Nanobody designs against a Caminibacter pacificus methyltransferase family protein

The target is a methyltransferase family protein from the bacterium Caminibacter pacificus, possibly one domain of a longer chain. Enzymes of this broad family transfer methyl groups to other molecules. The structures and the outcomes given here are all computed; nobody has measured whether any of these designs binds.

Target sequence: MREFYEFIIPYLKGKTLLDIGCGSCRDVAFFTSLGFDVECVEPSIEFRKICSKKDSSIKIYNQKLPHIKLSKKYDVVTLIGVWMHLRKFYYVKAIENLKSLLKRKGVLILSFSTKKRDGFDSINTKNLKFLFLKNGFRLLKENISNDSLDRKIDWVTQVYILDKIT

The site lies mostly on helices. One stretch offers R2, Y5, E6 and I9, and another offers R26, D27, A29, F30, T32, S33 and L34, with M1, K15 and G35 in nearby loops. It is a mixed surface: greasy patches around I9, F30 and L34, with charges of both signs close by.

The binder is a nanobody, a single antibody domain that makes most of its contacts through three loops, CDR1 to CDR3. Numbering is sequential along each chain.

Starting nanobody: QVKLQQSGGGLVQPGGSLRLSCAASESVSSFDVMGWYRQAPGNQRELVATIISGRYINYADSVKGRFTISRDNAKNTVYLQMNNLEPGDTAVYYCNLIVRRGFDGTDQYWGQGTQVTVSS

A model of the two together, with the target as the first chain:
């Protein structure tokens, strides 16, 4: 979505970015074009193979939320199309995991669909924002847009800054 | 398919200037990424400069202060003004366009390349 890039660009600052759930490295070229040193987390071997063929120099970690353990912290962490696959039971653990991956005043960019899925409740965006607020994040901006191919799907983008590290 | 037509380049003495141009065959959104990469013999292709919306610009450290990227959205064209050229700038320069197609993917396009040679 062109609107998505336009919305997040003002918040993409610093040198290091971790793209969690990067898939086939869909956004890596974009983030690299902005001057970031980009690393990925992707548990699917098939996606990691596709991504490595595109760019053999990209560091891709075979891990997943909420159990990502890396020795490095990042200026920006992105979750684009990831949160709707995470069960509510894991929300608090995932938020704590994200805190461990961000530098002080680091930026978290979250984008997800609110479409109902078989066997899962849709994401309640107000409750999710409340959980992030209670866990040391401050919301900088939120945007809601429709998928051009399915008018019943809202895509939500939330930009957070990490104000409190514990 | 978008085609990227490059022009400019050539041979110049150290300290000289060149201007590269690259026109896209279709309309380009102001928030699509346009840019320049270069590749010297035996090296990997490296980023030189990128521009989004005429406002979000990134330069490789090796060219900061000497090169200026700009774009004309009405003409779907990106430019690279190269000043104070050095022998280390000798390379094939490639135009690049990155287009986001919703949440499902991006398309990336490359020009055919333009030789820049800096030699006395």
């Amino acid at each position: 979505m062109r609107e998505f890039y336009e919305f997040i660009i003002p918040y993409l600052k610093g040198k290091t970015l971790l793209d969690i759930g990067c898939g086939s490295c869909r956004d890596v070229a974009f983030f690299t074009s902005l001057g970031f040193d980009v690393e990925c987390v992707e548990p699917s071997i098939e996606f990691r193979k596709i991504c490595s063929k595109k760019d053999s120099s990209i560091k891709i970690y075979n891990q997943k939320l909420p159990h990502i353990k890396l020795s490095k912290k990042y200026d920006v962490v992105t979750l684009i199309g990831v949160w709707m696959h995470l069960r509510k039971f894991y929300y608090v653990k995932a938020i704590e995991n994200l805190k461990s991956l961000l530098k002080r005043k680091g930026v978290l960019i979250l984008s997800f669909s609110t479409k109902k899925r078989d066997g899962f409740d849709s994401i309640n965006t107000k409750n999710l924002k409340f959980l992030f607020l209670k866990n040391g994040f401050r919301l900088l901006k939120e945007n809601i847009s429709n998928d051009s191919l399915d008018r019943k799907i809202d895509w939500v983008t939330q930009v957070y800054i990490l104000d409190k590290i514990t | 398919q978008v085609k990227l037509q490059q022009s400019g380049g050539g041979l110049v003495q150290p300290g000289g200037s060149l201007r590269l141009s690259c026109a896209a065959s279709e309309s380009v959104s102001s928030f699509d990424v346009m840019g320049w990469y270069r590749q010297a013999p035996g090296n990997q292709r490296e980023l030189v400069a990128t521009i989004i919306s005429g406002r979000y610009i990134n330069y490789a450290d090796s060219v900061k202060g000497r090169f200026t990227i700009s774009r004309d959205n009405a003409k779907n064209t990106v430019y690279l003004q190269m000043n104070n050229l050095e022998p280390g700038d000798t390379a094939v320069y490639y135009c690049n366009l990155i287009v986001r197609r919703g949440f499902d993917g991006t398309d990336q396009y490359w020009g055919q390349g333009t030789q820049v040679t800096v030699s006395s």

In the starting model, CDR1 places F31 against the target's E6 and I9, and D32 in a salt bridge with the target's R2. In CDR2, the side chain of T50 hydrogen-bonds to the backbone of the target's S33, I52 sits on I9 and L34, and Y56 covers I9. In CDR3, R100 pairs with the target's D27 and F103 reaches M1, F4 and W155. This is the first current lead.

The first design carries R100Y, in CDR3. It is expected to bind about as well as the current lead, which stays in place. R100 hydrogen-bonds to the target's Y5 and forms a salt bridge with D27, though it also sits near the like-charged R26. Y100 gives up the charge pair and lies against the target's Y5 and F30. The new aromatic contact may roughly offset the lost salt bridge.

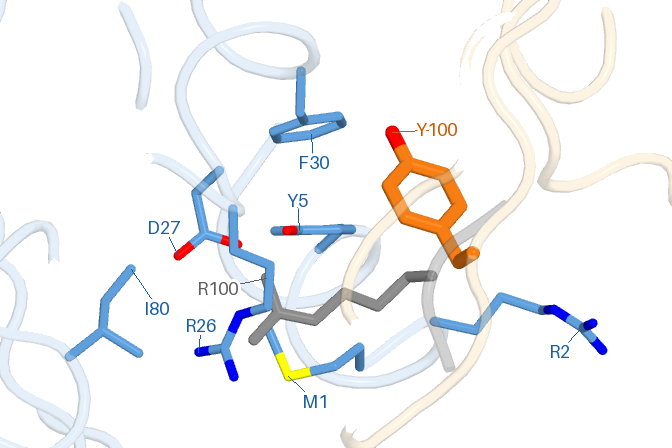
Close-up of R100Y, with the old side chain in gray, the new one in orange and target residues including Y5, R26, D27 and F30 in blue. These views use one predicted model apiece and draw its polar contacts as dashes; the discussion ignores those that don't recur across predictions.

Next come F31P in CDR1 and I98G in CDR3, made together. The pair is expected to be a weaker binder, so the lead is unchanged. F31 rests on the target's E6 and I9, and I98 on A29. The model gives no reliable placement for the replacements. Both mutations remove greasy side chain, a likely cost, but the design cannot say which one matters more.

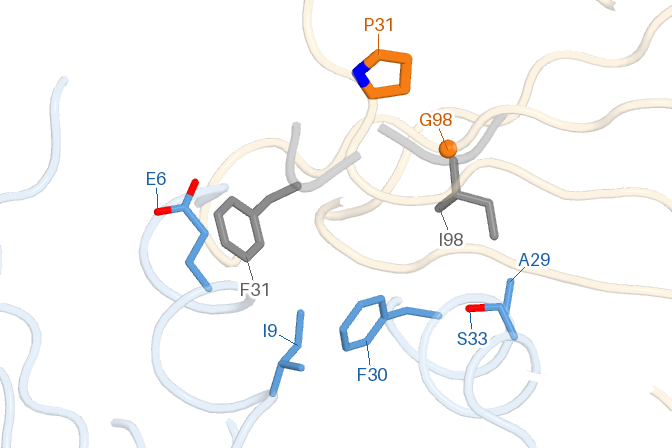
Close-up of F31P and I98G, laid onto the earlier design's pose, near the target's E6, I9, A29, F30 and S33.

G102S adds a small polar side chain in CDR3. Its predicted binding is level with the current lead, which is kept. G102 only grazes the target's M1, and S102 finds no lasting contact of its own, although the nearby T106 gains a hydrogen bond to the target's Y5. A residue at the edge of the interface probably has little to win or lose.

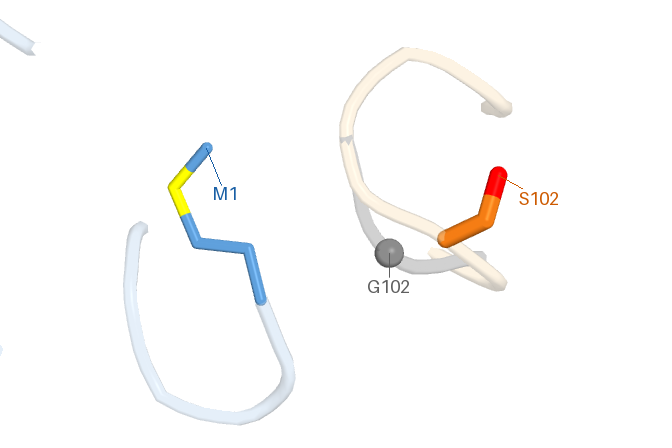
Close-up of G102S beside the target's M1.

R100Y returns, this time with Q108Y, also in CDR3. Together they are expected to make a weaker binder, and the lead stands. R100 again starts with its hydrogen bond to the target's Y5 and its salt bridge with D27, while Q108 has only a light touch on A29. Neither new tyrosine is placed with confidence. Since R100Y alone comes out about even, suspicion falls on Q108Y or on the combination, but Q108Y is never tried by itself.

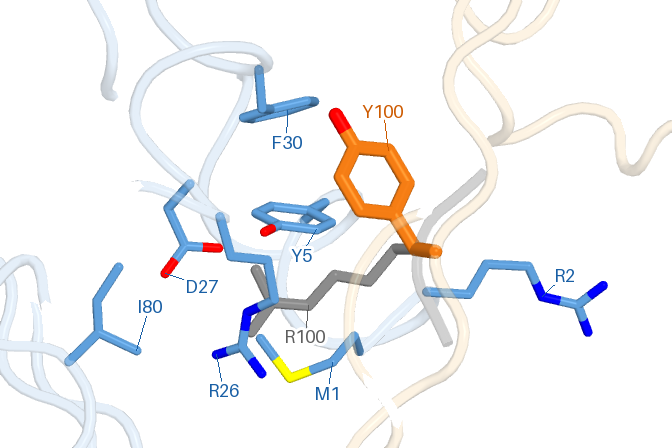
Close-up of R100Y from the double mutant, near the target's Y5, R26, D27 and F30.

F103W swaps one CDR3 aromatic for a larger one. No real change in binding is predicted, and the current lead remains. F103 lies against the target's M1, F4 and W155; W103 keeps M1 and W155 and trades F4 for I80. Elsewhere, I52 lets go of the target's L34. One greasy ring appears to do much the same job as the other.

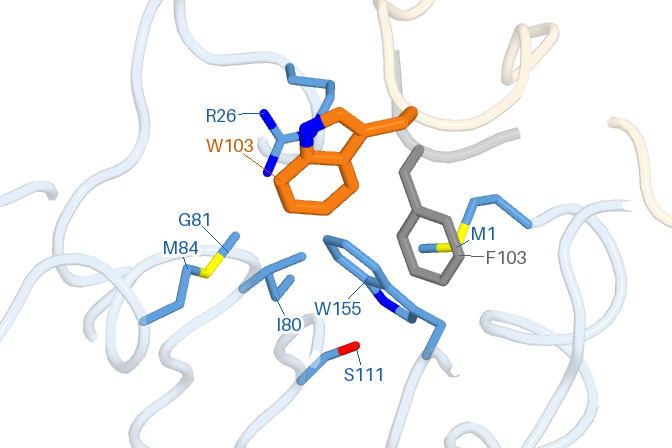
Close-up of F103W near the target's M1, I80 and W155.

F103E puts a negative charge at the same position. This too is predicted to be about equal to the lead, which carries on. The aromatic contacts with the target's M1, F4 and W155 disappear, and E103 merely brushes R26. T106 gains a hydrogen bond between its backbone and that of R26, while I52 again loses L34. That so much packing can go at so little predicted cost suggests F103 contributes little.

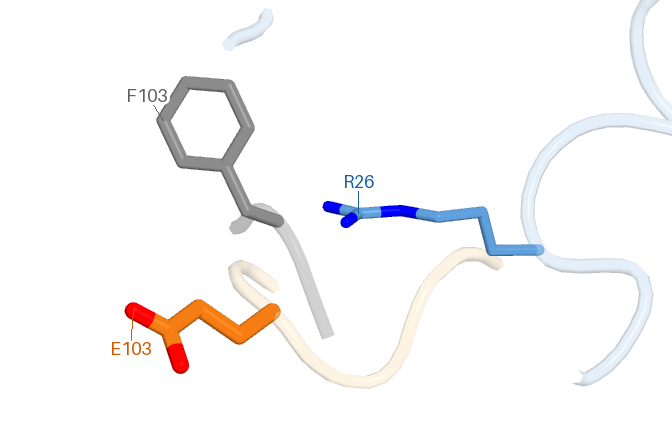
Close-up of F103E near the target's R26, with the old binder laid onto the new pose.

T50I, in CDR2, exchanges a polar side chain for a greasy one. It is expected to be a weaker binder, leaving the lead as it was. T50 touches the target's S33 and its side chain hydrogen-bonds to that residue's backbone. Isoleucine cannot make such a bond with its side chain, which probably explains the loss, though the position of I50 is itself uncertain.

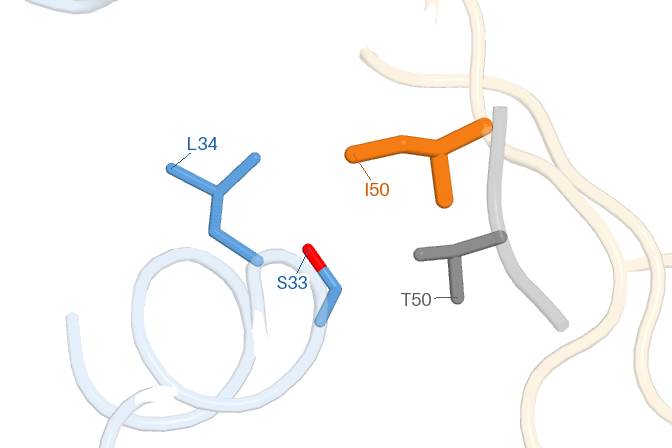
Close-up of T50I near the target's S33 and L34.

F31N changes the CDR1 aromatic to a small polar residue. A weaker binder is expected, and the mutation is not kept. F31 covers the target's E6 and I9, whereas N31 has no dependable position in the model. Asparagine is a poor substitute for a ring beside greasy I9, which fits the result.

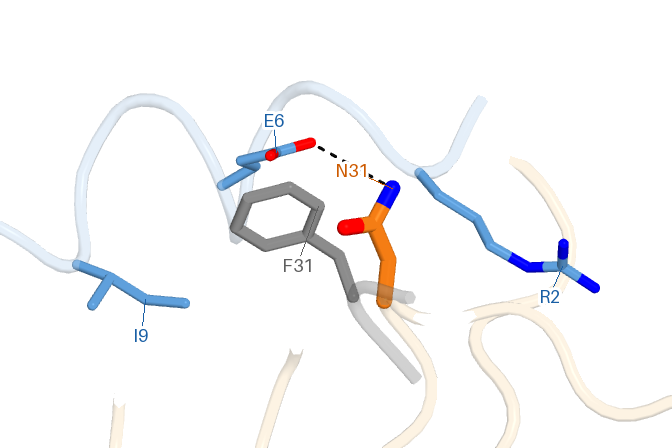
Close-up of F31N near the target's R2, E6 and I9.

D32Q removes a negative charge from CDR1. The design is expected to be a stronger binder and becomes the current lead. This is surprising on its face, because D32 forms a salt bridge with the target's R2 and Q32 makes no stable contact at all. The contacts do not explain the gain; they only suggest that this salt bridge is worth less than it looks.

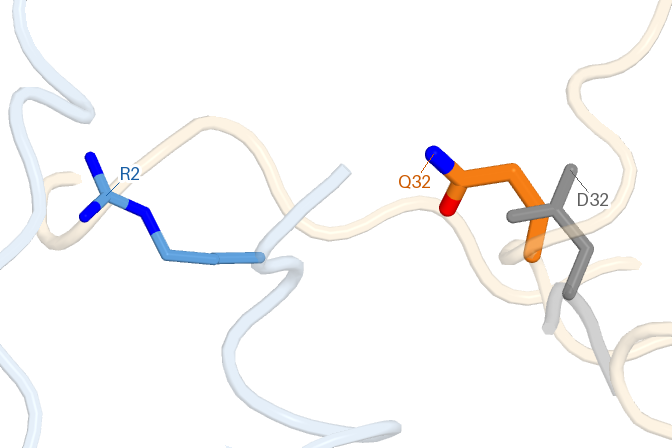
Close-up of D32Q near the target's R2.

F103V, built on the D32Q lead, trims the CDR3 ring to a small greasy side chain. Predicted binding is about the same, so D32Q remains the lead. In this lead F103 lies against the target's F4, I80 and W155. V103 keeps only W155 and adds a hydrogen bond from its own backbone to R26. As with the other changes here, the position seems tolerant.

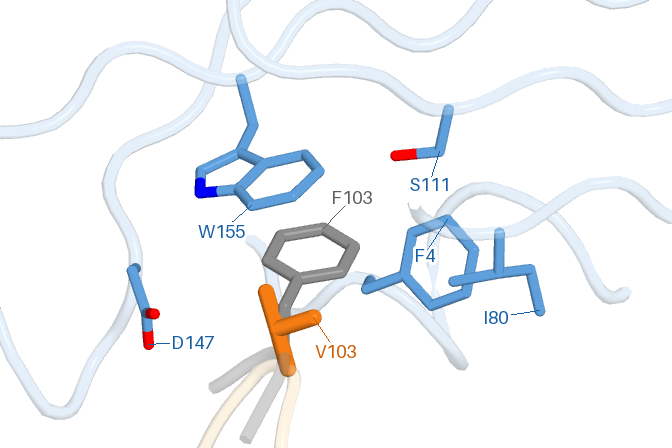
Close-up of F103V near the target's F4, I80 and W155.

Y56N shortens a CDR2 tyrosine. It is expected to be a far weaker binder, and the lead does not move. Y56 lies over the target's I9 and P10, while N56 cannot be placed with any assurance. Losing a large aromatic surface from a greasy spot is the likely reason.

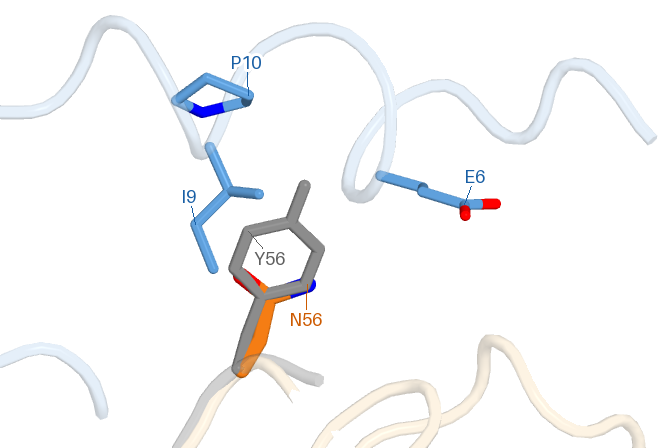
Close-up of Y56N, laid onto the earlier design's pose, near the target's E6, I9 and P10.

S53Y brings a large aromatic into CDR2. It is predicted to be a stronger binder and replaces the current lead, with D32Q retained. S53 just reaches the target's E6. Y53 covers Y5, E6 and I9, and its side chain hydrogen-bonds to E3 and to the backbone of E6; in exchange, F31 loses its contact with E6. Tyrosine suits this mixed surface, probably because it offers both a ring and a polar hydroxyl.

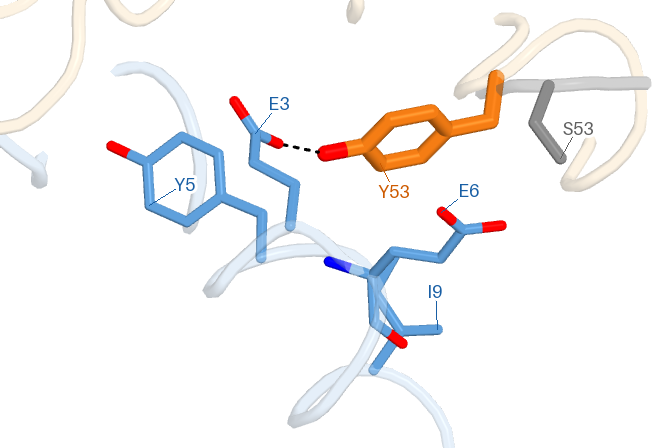
Close-up of S53Y near the target's E3, Y5, E6 and I9.

Y53N is then paired with G105P in CDR3. The two together are expected to bind more weakly, and the lead holds. N53 keeps one hydrogen bond, to the target's E6, but not the packing on Y5 and I9. G105 had only slight contact with R26, and P105 has nothing steady. F31 picks up the target's Y5 and F30, and N58 reaches L34, evidently without making up the difference. The lost ring is a plausible cause, though P105 may share the blame.

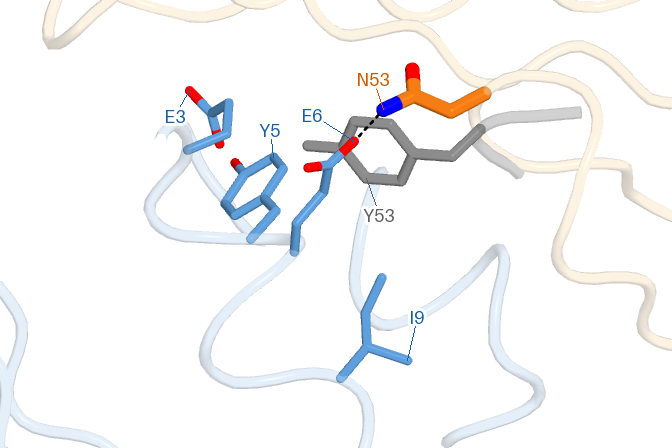
Close-up of Y53N from the double mutant, near the target's E3, Y5, E6 and I9.

R55N takes a positive charge out of CDR2. This design is expected to be a weaker binder and is set aside. R55 forms a salt bridge with the target's E6, and N55 makes no lasting contact. Y53 also loses its hold on Y5 and I9, while F31 gains E3 and Y5. Losing the opposite charge to E6 probably hurts.

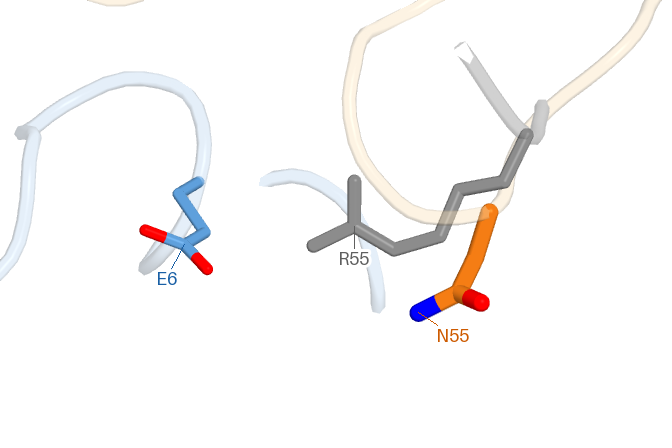
Close-up of R55N near the target's E6.

I52V in CDR2 and T106D in CDR3 arrive together. The design is expected to be a much stronger binder and becomes the current lead, alongside D32Q and S53Y. V52 touches the target's F30 as well as L34. T106 loses its side-chain hydrogen bond to the backbone of R26, and D106 only skims R26, A29 and F30. The whole pose shifts: Y53 adds contacts with R2 and F30 and a hydrogen bond from its own backbone to R2, but gives up its bond to the backbone of E6. The better-buried Y53 may matter most, but the gain cannot be assigned to either mutation.

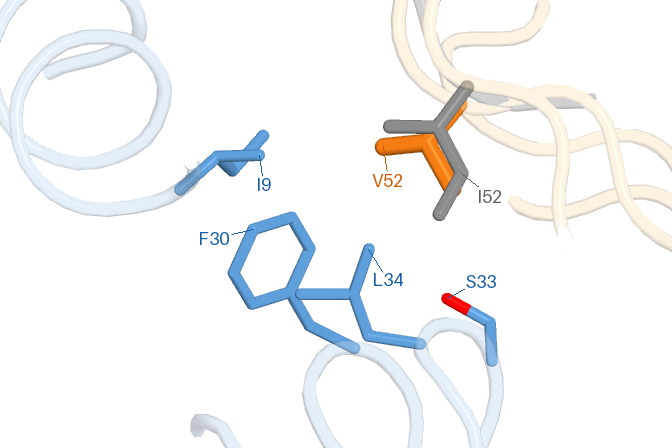
Close-up of I52V from the double mutant, near the target's I9, F30, S33 and L34.

Y53V tests the CDR2 tyrosine alone in this new lead. It is expected to be a far weaker binder, and the lead stays. Y53 spans the target's R2, Y5, E6, I9 and F30; V53 has no trustworthy position. Valine is greasy but small and not aromatic, so it probably cannot cover the same ground.

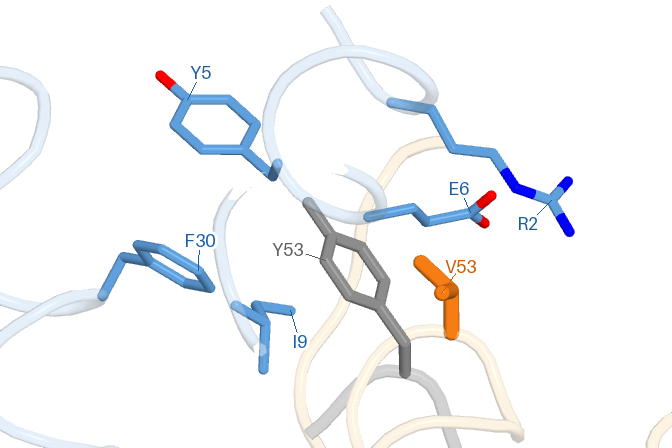
Close-up of Y53V near the target's R2, Y5, E6, I9 and F30.

Y53N comes back, now with R100I in CDR3. Together they are predicted to bind far more weakly, and the lead is untouched. N53 keeps only a hydrogen bond to the target's E6. I100 still rests on Y5 and F30 but has no charge to pair with D27. V52 also loses F30 and Y56 loses E6, while F31 gains R2 and Y5. Both mutations remove something useful, and their shares cannot be separated.

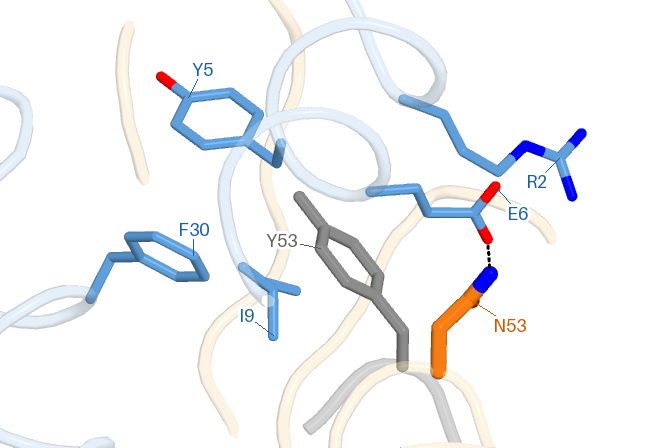
Close-up of Y53N from the double mutant, near the target's R2, Y5, E6, I9 and F30.

Y53S and Y56F change two CDR2 tyrosines at once. The design is expected to be a far weaker binder and is not carried forward. Y53 has its broad contacts, and Y56 lies on the target's E6 and I9; neither replacement is confidently placed. Serine lacks the ring of Y53, a likely cost, while the effect of removing only the hydroxyl of Y56 stays hidden.

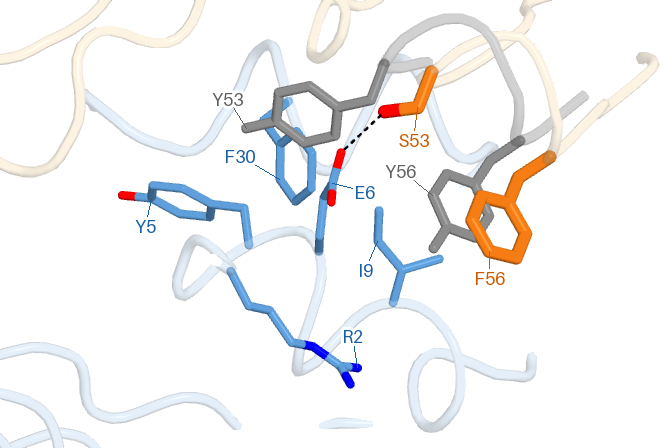
Close-up of Y53S and Y56F near the target's R2, Y5, E6, I9 and F30.

The best design overall is therefore the one carrying D32Q, S53Y, I52V and T106D, which is expected to be a much stronger binder than the starting nanobody.

Final nanobody: QVKLQQSGGGLVQPGGSLRLSCAASESVSSFQVMGWYRQAPGNQRELVATIVYGRYINYADSVKGRFTISRDNAKNTVYLQMNNLEPGDTAVYYCNLIVRRGFDGDDQYWGQGTQVTVSS

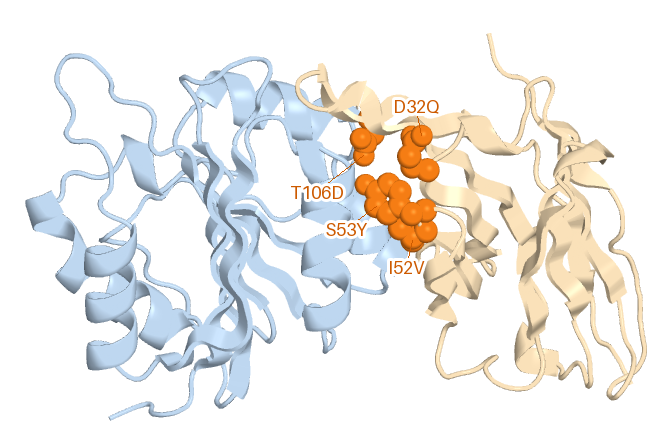
The whole final complex, with the target in pale blue, the nanobody in pale orange and the side chains that differ from the start as orange spheres.

What this target wants, according to the predictions, is a CDR2 rich in tyrosine. Position 53 favors a large aromatic with a polar end, set among the target's R2, Y5, E6, I9 and F30; valine alone fails there, and asparagine and serine do poorly in combinations. Position 56 also favors tyrosine over asparagine, with phenylalanine unresolved. Position 50 favors threonine, whose side chain can bond to the backbone of S33, over isoleucine. Position 52 suits a compact greasy residue facing F30 and L34, though valine's advantage over isoleucine is tested only together with T106D.

Around that core, the predictions favor keeping F31 rather than asparagine, and R55 rather than asparagine, at least in the leads where each was tried. At position 32, glutamine is preferred to aspartate despite the lost salt bridge, a reminder that a visible contact is not always a valuable one. R100 can become tyrosine at little predicted cost, but its charge still pairs with D27 in the final model. Position 103 accepts phenylalanine, tryptophan, glutamate or valine about equally, so it is a poor place to look for gains. Above all, avoid small replacements for the CDR2 tyrosines, and test paired mutations singly before trusting either one.